Designing a minibinder against an HTH marR-type domain-containing protein from Thermoplasmata

The target is the HTH marR-type domain-containing protein from Thermoplasmata, possibly one domain of a longer chain: MPLIEKHREEQSLGKLISIIHWQSRMYVESELKPYNLGWGEFHVLRKLYEKRDMKQRDITDYLRITKATTSKVIHKLERDGYITRKKYRRDGRTYLVKPTRKAMKLKSRLERISREWNSILLKGFDESEKENIKHALSKMAENAKGE
The parent we began with is a 94-residue minibinder: MSELAEKLERLKKALAKRLREQGVDPEEVEEVVNELIFMVAEFLGPEQISELRELLSKGVPLEEIAKGSPDSTDEETRLAYKMVGKFLLLKGKR

Co-folded model of the target and the binder:
């Protein structure tokens, strides 16, 4: 409660986002520690479950991280058997990333981690409030992309 | 270099040393430290940054850091110490 009481509109929003981000990261990484997977791997796999195939550079754009960090996440996932990579066309600069059967077997666990964390974050809100929160956060995320 | 920037750089070195001692991969150390520094700068002032660095340098158990600062009544400081301690514990127990 004290952190909420000290929030001004602009500073409070940024600090609230930081708190939620770091707590989300710790929750996810704690749940995935038995698999030796971290935050980056979680989000890459979740996106691959949606799209099946992604160019490696699109993953960089999606995660809003460096090319070097994307390479590290992708290399670890490939080494551990969660993805395969294939050079896209002969230019040699583009890789297609695909999930393996091992990664697909983990899908329900990652979805459950996401659902459970969302339930924790949304505790105490009714269904109308939950929908409003999701909509507002989506709009904020879209606004941030424009910067 | 400002006082805050200088203190953050010293904290960055202490965090990196602690993660290397826990066997964290060198490239992961750099990434983790950079992310933690952004969080720390959000919540802590120069004095608290120096205190956290001292605790890390003296080898205070991460479990104690993860309980939050025992000497602070400021909730933001306590939360920041908790997040640092817990995050380092997560990275060190592979």
């Amino acid at each position: 409660m004290p952190l909420i009481e000290k929030h001004r509109e602009e500073q409070s929003l940024g600090k609230l986002i930081s708190i939620i981000h770091w707590q989300s990261r710790m929750y996810v990484e704690s749940e995935l520690k038995p698999y030796n997977l971290g935050w980056g791997e979680f989000h890459v796999l979740r996106k691959l479950y949606e799209k099946r195939d992604m160019k490696q550079r699109d993953i960089t754009d999606y995660l809003r991280i460096t090319k070097a960090t994307t390479s590290k996440v992708i290399h670890k996932l490939e080494r551990d058997g969660y993805i395969t990579r294939k050079k896209y066309r002969r230019d040699g600069r583009t890789y297609l990333v695909k999930p393996t059967r091992k990664a697909m077997k983990l899908k329900s666990r990652l979805e459950r981690i996401s659902r459970e964390w969302n339930s924790i974050l949304l505790k105490g809100f009714d269904e109308s409030e939950k929908e409003n929160i999701k909509h507002a956060l989506s709009k904020m995320a879209e606004n941030a992309k424009g910067e | 270099m400002s006082e805050l920037a200088e203190k953050l750089e010293r904290l960055k070195k202490a965090l990196a040393k602690r993660l290397r001692e826990q066997g964290v991969d060198p490239e992961e150390v750099e990434e983790v430290v950079n992310e933690l520094i952004f969080m720390v700068a959000e919540f802590l002032g120069p004095e608290q940054i120096s205190e956290l660095r001292e605790l890390l340098s003296k080898g205070v158990p991460l479990e104690e850091i993860a309980k939050g600062s025992p000497d602070s009544t400021d909730e933001e400081t306590r939360l920041a110490y908790k997040m640092v301690g817990k995050f380092l514990l997560l990275k060190g127990k592979r």
Everything I describe, structures and outcomes alike, was computed by a model; none of it was measured at the bench.

The first variant carried E35Y + L79Q. In the parent, E35 on the binder's second helix lay against the target's W22 and formed a salt bridge with its R25, while L79 on the fifth helix rested on the target's I19. When this pair was introduced into the parent, predicted binding to the target declined. The model gave no reliable placement for either new side chain, so there were no contacts to read. A polar glutamine is probably a poorer partner for I19 than leucine was, but the pair was not separated. The parent stayed as it was.

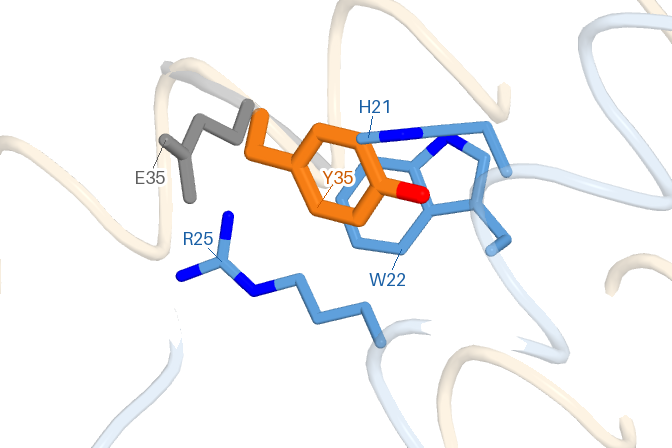
Close-up of E35Y near target residues H21, W22 and R25, with the old side chain in gray, the new one in orange and the target in blue. In every panel, a dashed line is a polar contact in that particular model; a bond that most other predictions lack is treated as absent in the text.

Next came V32D, also on the second helix, where the parent's valine had no steady contact with the target. With this replacement, the binder was predicted to hold the target more firmly. D32 formed a salt bridge with the target's R25, though it also sat near the like-charged E29. The whole pose shifted: M39 now reached S18, F43 reached K15 and M83 reached I19, while E31 lost its salt bridge with K72. The likeliest reason is the new charge pairing with R25. V32D was carried forward.

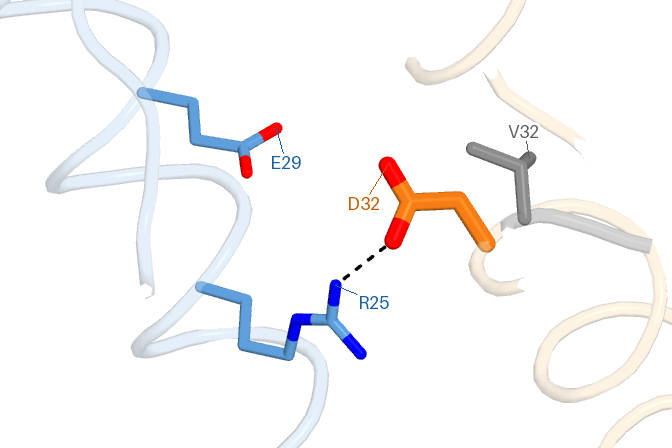
Close-up of V32D near target residues R25 and E29.

On that parent we tried E35R + L90Q. E35 was touching W22, hydrogen bonding to H21 and salt bridging to R25, all on the target. L90, on the fifth helix, lay against the target's M26, E29 and S30, and its backbone hydrogen bonded to K33. The consequence of the pair was much weaker predicted binding. Neither new residue was placed with confidence. An arginine at 35 would bring positive charge towards the target's own R25, which may have hurt, but the share owed to L90Q is unknown. The parent was kept.

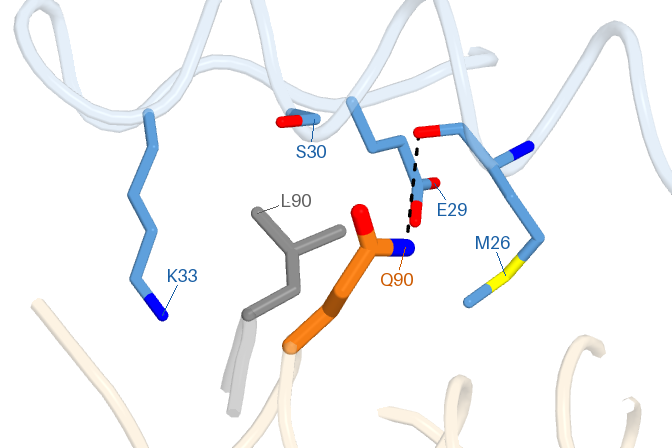
Close-up of L90Q near target residues M26, E29, S30 and K33.

The next variant was M83E. M83, on the fifth helix, had been resting on the target's I19 and W22. Per the run, this replacement appeared to boost predicted binding. E83 stayed against W22 and hydrogen bonded to both W22 and Q23, and E30 picked up a salt bridge with the target's K72. There were losses too: E35 no longer bridged to R25, and F43 came away from I19. Perhaps the polar side chain was favored because it could hydrogen bond while keeping its place on W22. M83E joined V32D in the parent.

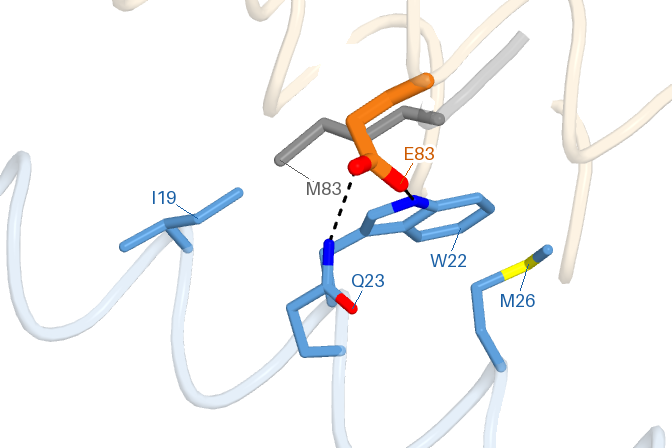
Close-up of M83E near target residues I19, W22, Q23 and M26.

Then came L90E + K91Y, neighbors near the end of the fifth helix. L90 still made the contacts I described, and K91 formed a salt bridge with the target's E29. Versus the parent, this variant was predicted to bind far worse, and neither new side chain had a trustworthy position. Tyrosine cannot replace lysine's positive charge opposite E29, which may be part of the cost, but the pair leaves the blame undivided. The parent did not change.

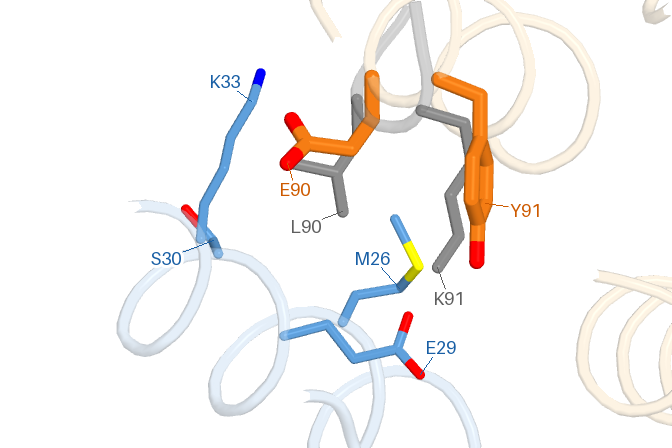
Close-up of L90E and K91Y near target residues M26, E29, S30 and K33.

We returned to position 32 with D32Q, which swaps the aspartate bridging to the target's R25 for an uncharged glutamine. When it was introduced into the parent, predicted binding declined sharply. Q32 only grazed R25. E31 took up a salt bridge with that arginine, but E35 left W22 and L79 left I19. The simplest inference is that glutamine lacks the negative charge that suited R25. D32 remained.

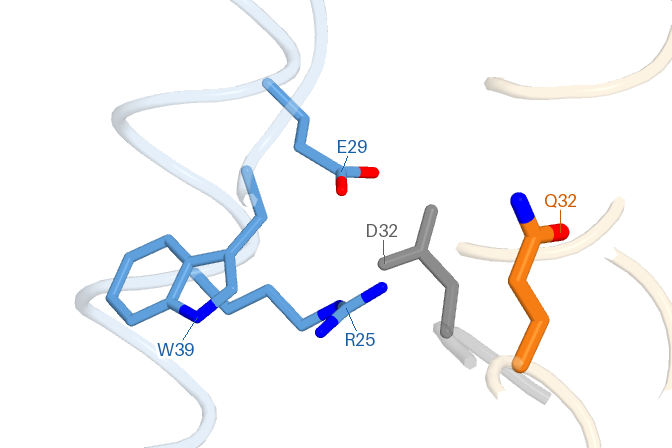
Close-up of D32Q near target residues R25, E29 and W39.

The following variant paired E42N + E76N. E42, on the second helix, lightly touched the target's G14, K15 and S18. E76, on the fifth, lay against K15 and formed a salt bridge with it. With both replacements, the binder was predicted to hold the target less firmly. N42 kept a light touch on K15 and S18, and N76 made only slight contact with K15. Removing two negative charges beside a lysine probably cost something, though we cannot say which position mattered more. Both glutamates stayed.

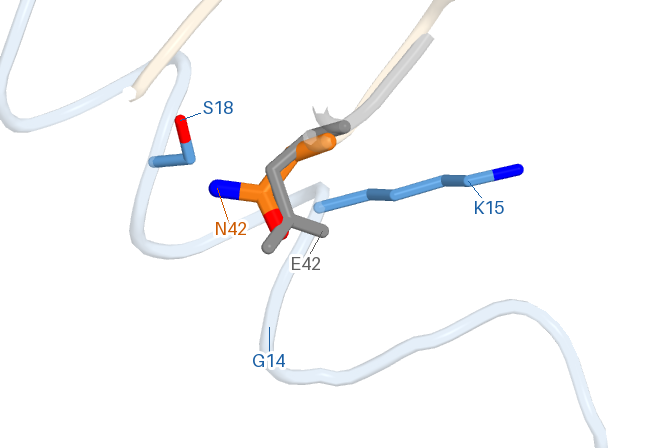
Close-up of E42N near target residues G14, K15 and S18.

L90E was then tried alone, replacing the leucine that touched the target's M26, E29 and S30. The consequence was weaker predicted binding. E90 did gain a salt bridge with K33, but the leucine's listed contacts and its backbone hydrogen bond to K33 were gone. It seems that one new charge pair did not repay the lost greasy contact with M26. The leucine stayed.

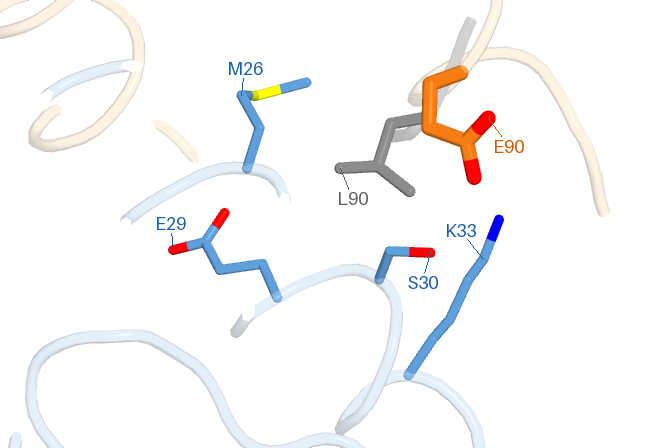
Close-up of L90E near target residues M26, E29, S30 and K33.

L36D came next. L36, on the second helix, sat against the target's W22. Per the run, this replacement appeared to compromise predicted binding severely, and D36 had no dependable placement. A small charged side chain is likely a poor substitute for leucine against a large aromatic ring. L36 was retained.

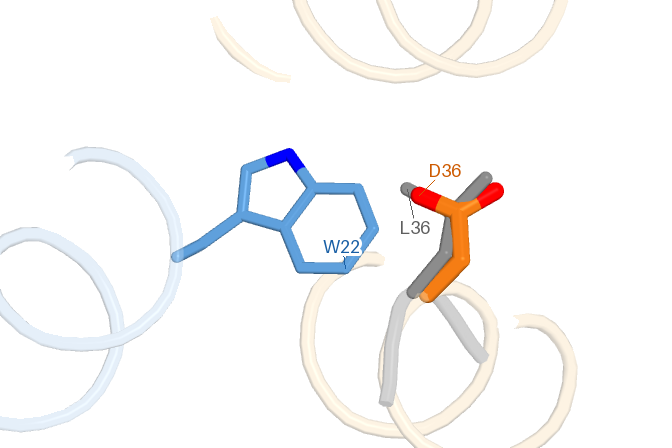
Close-up of L36D near target residue W22.

The next variant was E35R + E83A. E35 was touching W22 and R25 and hydrogen bonding to H21; E83 was hydrogen bonding to W22 and Q23 while lying on W22. Versus the parent, the variant was predicted to bind far worse, and neither new residue was confidently posed. Arginine facing the target's R25 is again a plausible problem, and alanine cannot make the side-chain hydrogen bonds of E83, but the two effects remain entangled. The parent held.

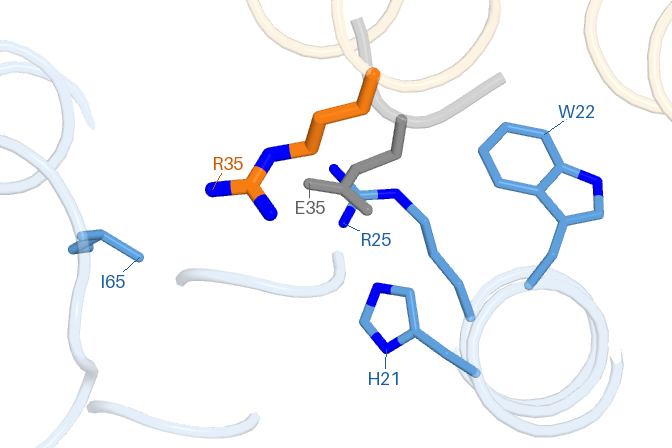
Close-up of E35R near target residues H21, W22, R25 and I65.

We then combined E42W + K86Q. E42 had its light touch on G14, K15 and S18, and K86, on the fifth helix, brushed the target's Q23 and M26. When the pair was introduced into the parent, predicted binding declined. Yet W42 settled more fully against G14, K15 and S18, while Q86 kept only a slight touch on M26. The contacts do not explain this result. The parent was unchanged.

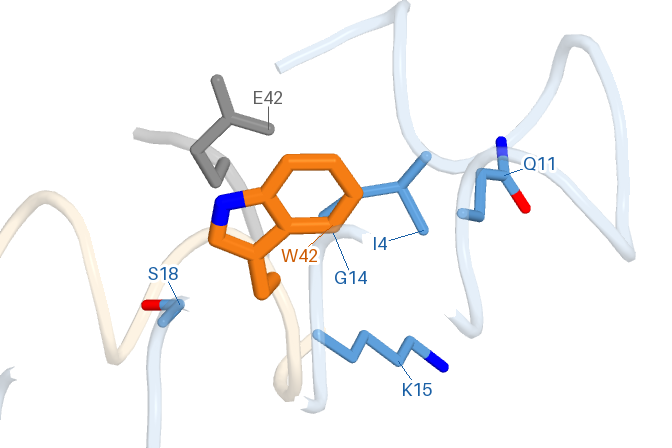
Close-up of E42W near target residues I4, Q11, G14, K15 and S18.

D32N was a finer test of position 32: asparagine is close to aspartate in size but carries no charge. With it, the binder was predicted to hold the target less firmly. N32 still hydrogen bonded to R25, but E35 lost W22 and L79 lost I19, even as D25 and E28 found new salt bridges with the target's R79 and K76. A hydrogen bond apparently did not make up for the missing charge. D32 stayed.

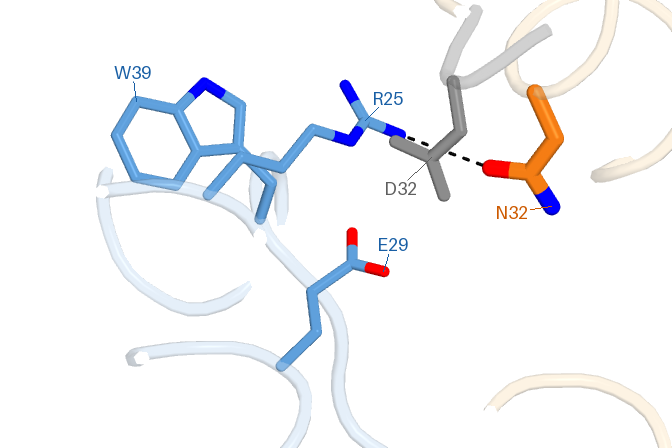
Close-up of D32N near target residues R25, E29 and W39.

Then came E35V + F38K, both on the second helix. E35 had its contacts with H21, W22 and R25, and F38 merely grazed the target's S18. The consequence was much stronger predicted binding. V35 lay against H21, W22 and R25, while K38 had no steady contact. M39 gained S18 and I19, and E42 sat more firmly on K15. A compact, apolar valine may suit the face of W22, but F38K came with it, so the credit is shared. Both replacements were carried forward.

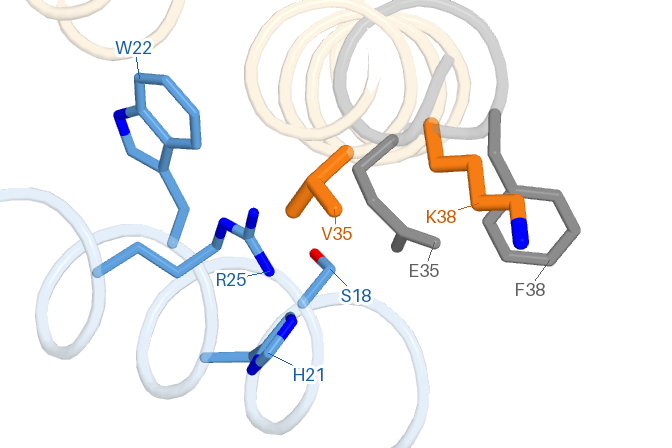
Close-up of E35V and F38K near target residues S18, H21, W22 and R25.

On this parent, E42Q replaced the glutamate resting on the target's K15. Per the run, it appeared to be neutral for predicted binding. Q42 lightly touched S12, G14, K15 and S18, and E76 no longer lay against K15. Glutamine, similar in size to glutamate, seems tolerated here without the charge. With no clear gain, E42 stayed.

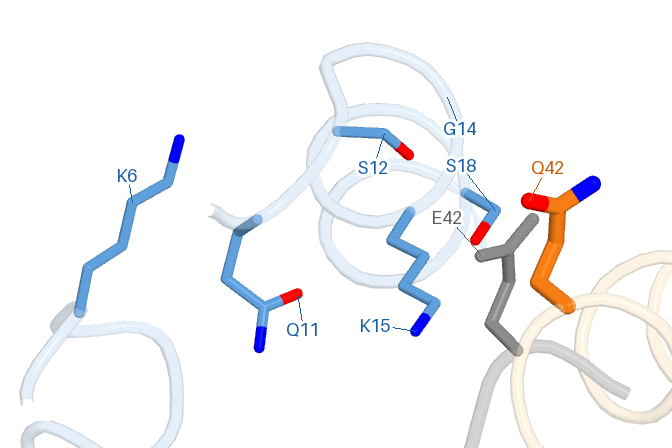
Close-up of E42Q near target residues K6, Q11, S12, G14, K15 and S18.

E83Q replaced the glutamate that lay on W22 and hydrogen bonded to W22 and Q23. Versus the parent, it was predicted to bind about equally well. Q83 kept the hydrogen bond to W22 and touched both I19 and W22. Being polar may matter more here than being charged. The parent kept E83.

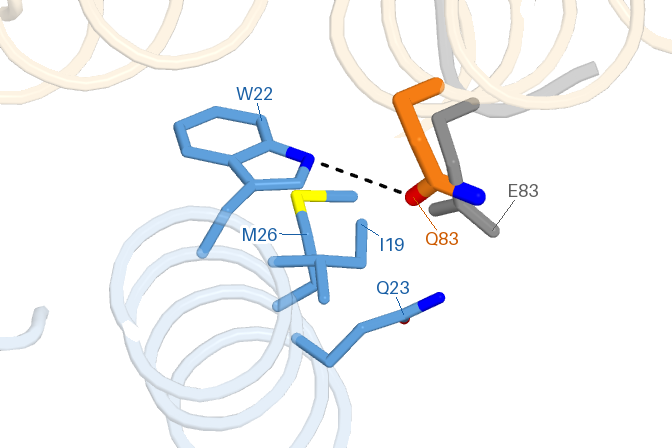
Close-up of E83Q near target residues I19, W22, Q23 and M26.

So the overall best is the parent carrying V32D, M83E, E35V and F38K, predicted to bind far better than the starting design: MSELAEKLERLKKALAKRLREQGVDPEEVEEDVNVLIKMVAEFLGPEQISELRELLSKGVPLEEIAKGSPDSTDEETRLAYKEVGKFLLLKGKR

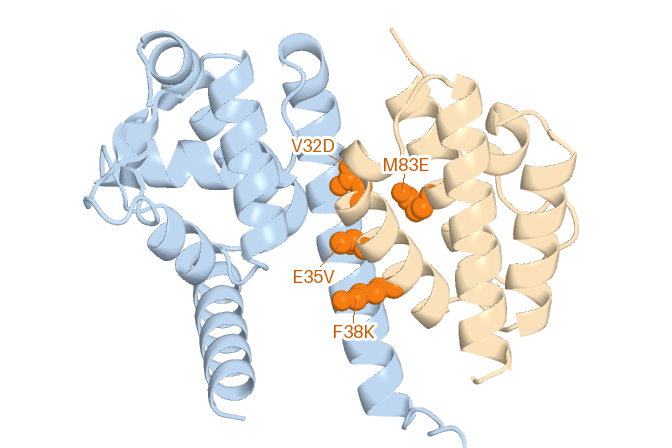
The whole final complex, with the target in pale blue, the binder in pale orange and the side chains that differ from the start as orange spheres.

What does this target want from a binder, as far as the predictions go? They favor a second helix with apolar side chains around W22: L36, where aspartate fared very badly, and probably V35, though its gain arrived together with F38K. Arginine at 35 did badly both times, always with a partner. Position 32 wants a negative charge for R25; glutamine and asparagine both fell short. Position 83 wants a polar side chain that can hydrogen bond to W22, and glutamate or glutamine will do. Position 90 wants leucine against M26, and a charge there is best avoided. Near K15, the predictions favor keeping E76, with less certainty, while position 42 accepts glutamate or glutamine. K91, opposite E29, is also worth keeping, though it was only tested alongside a change at 90.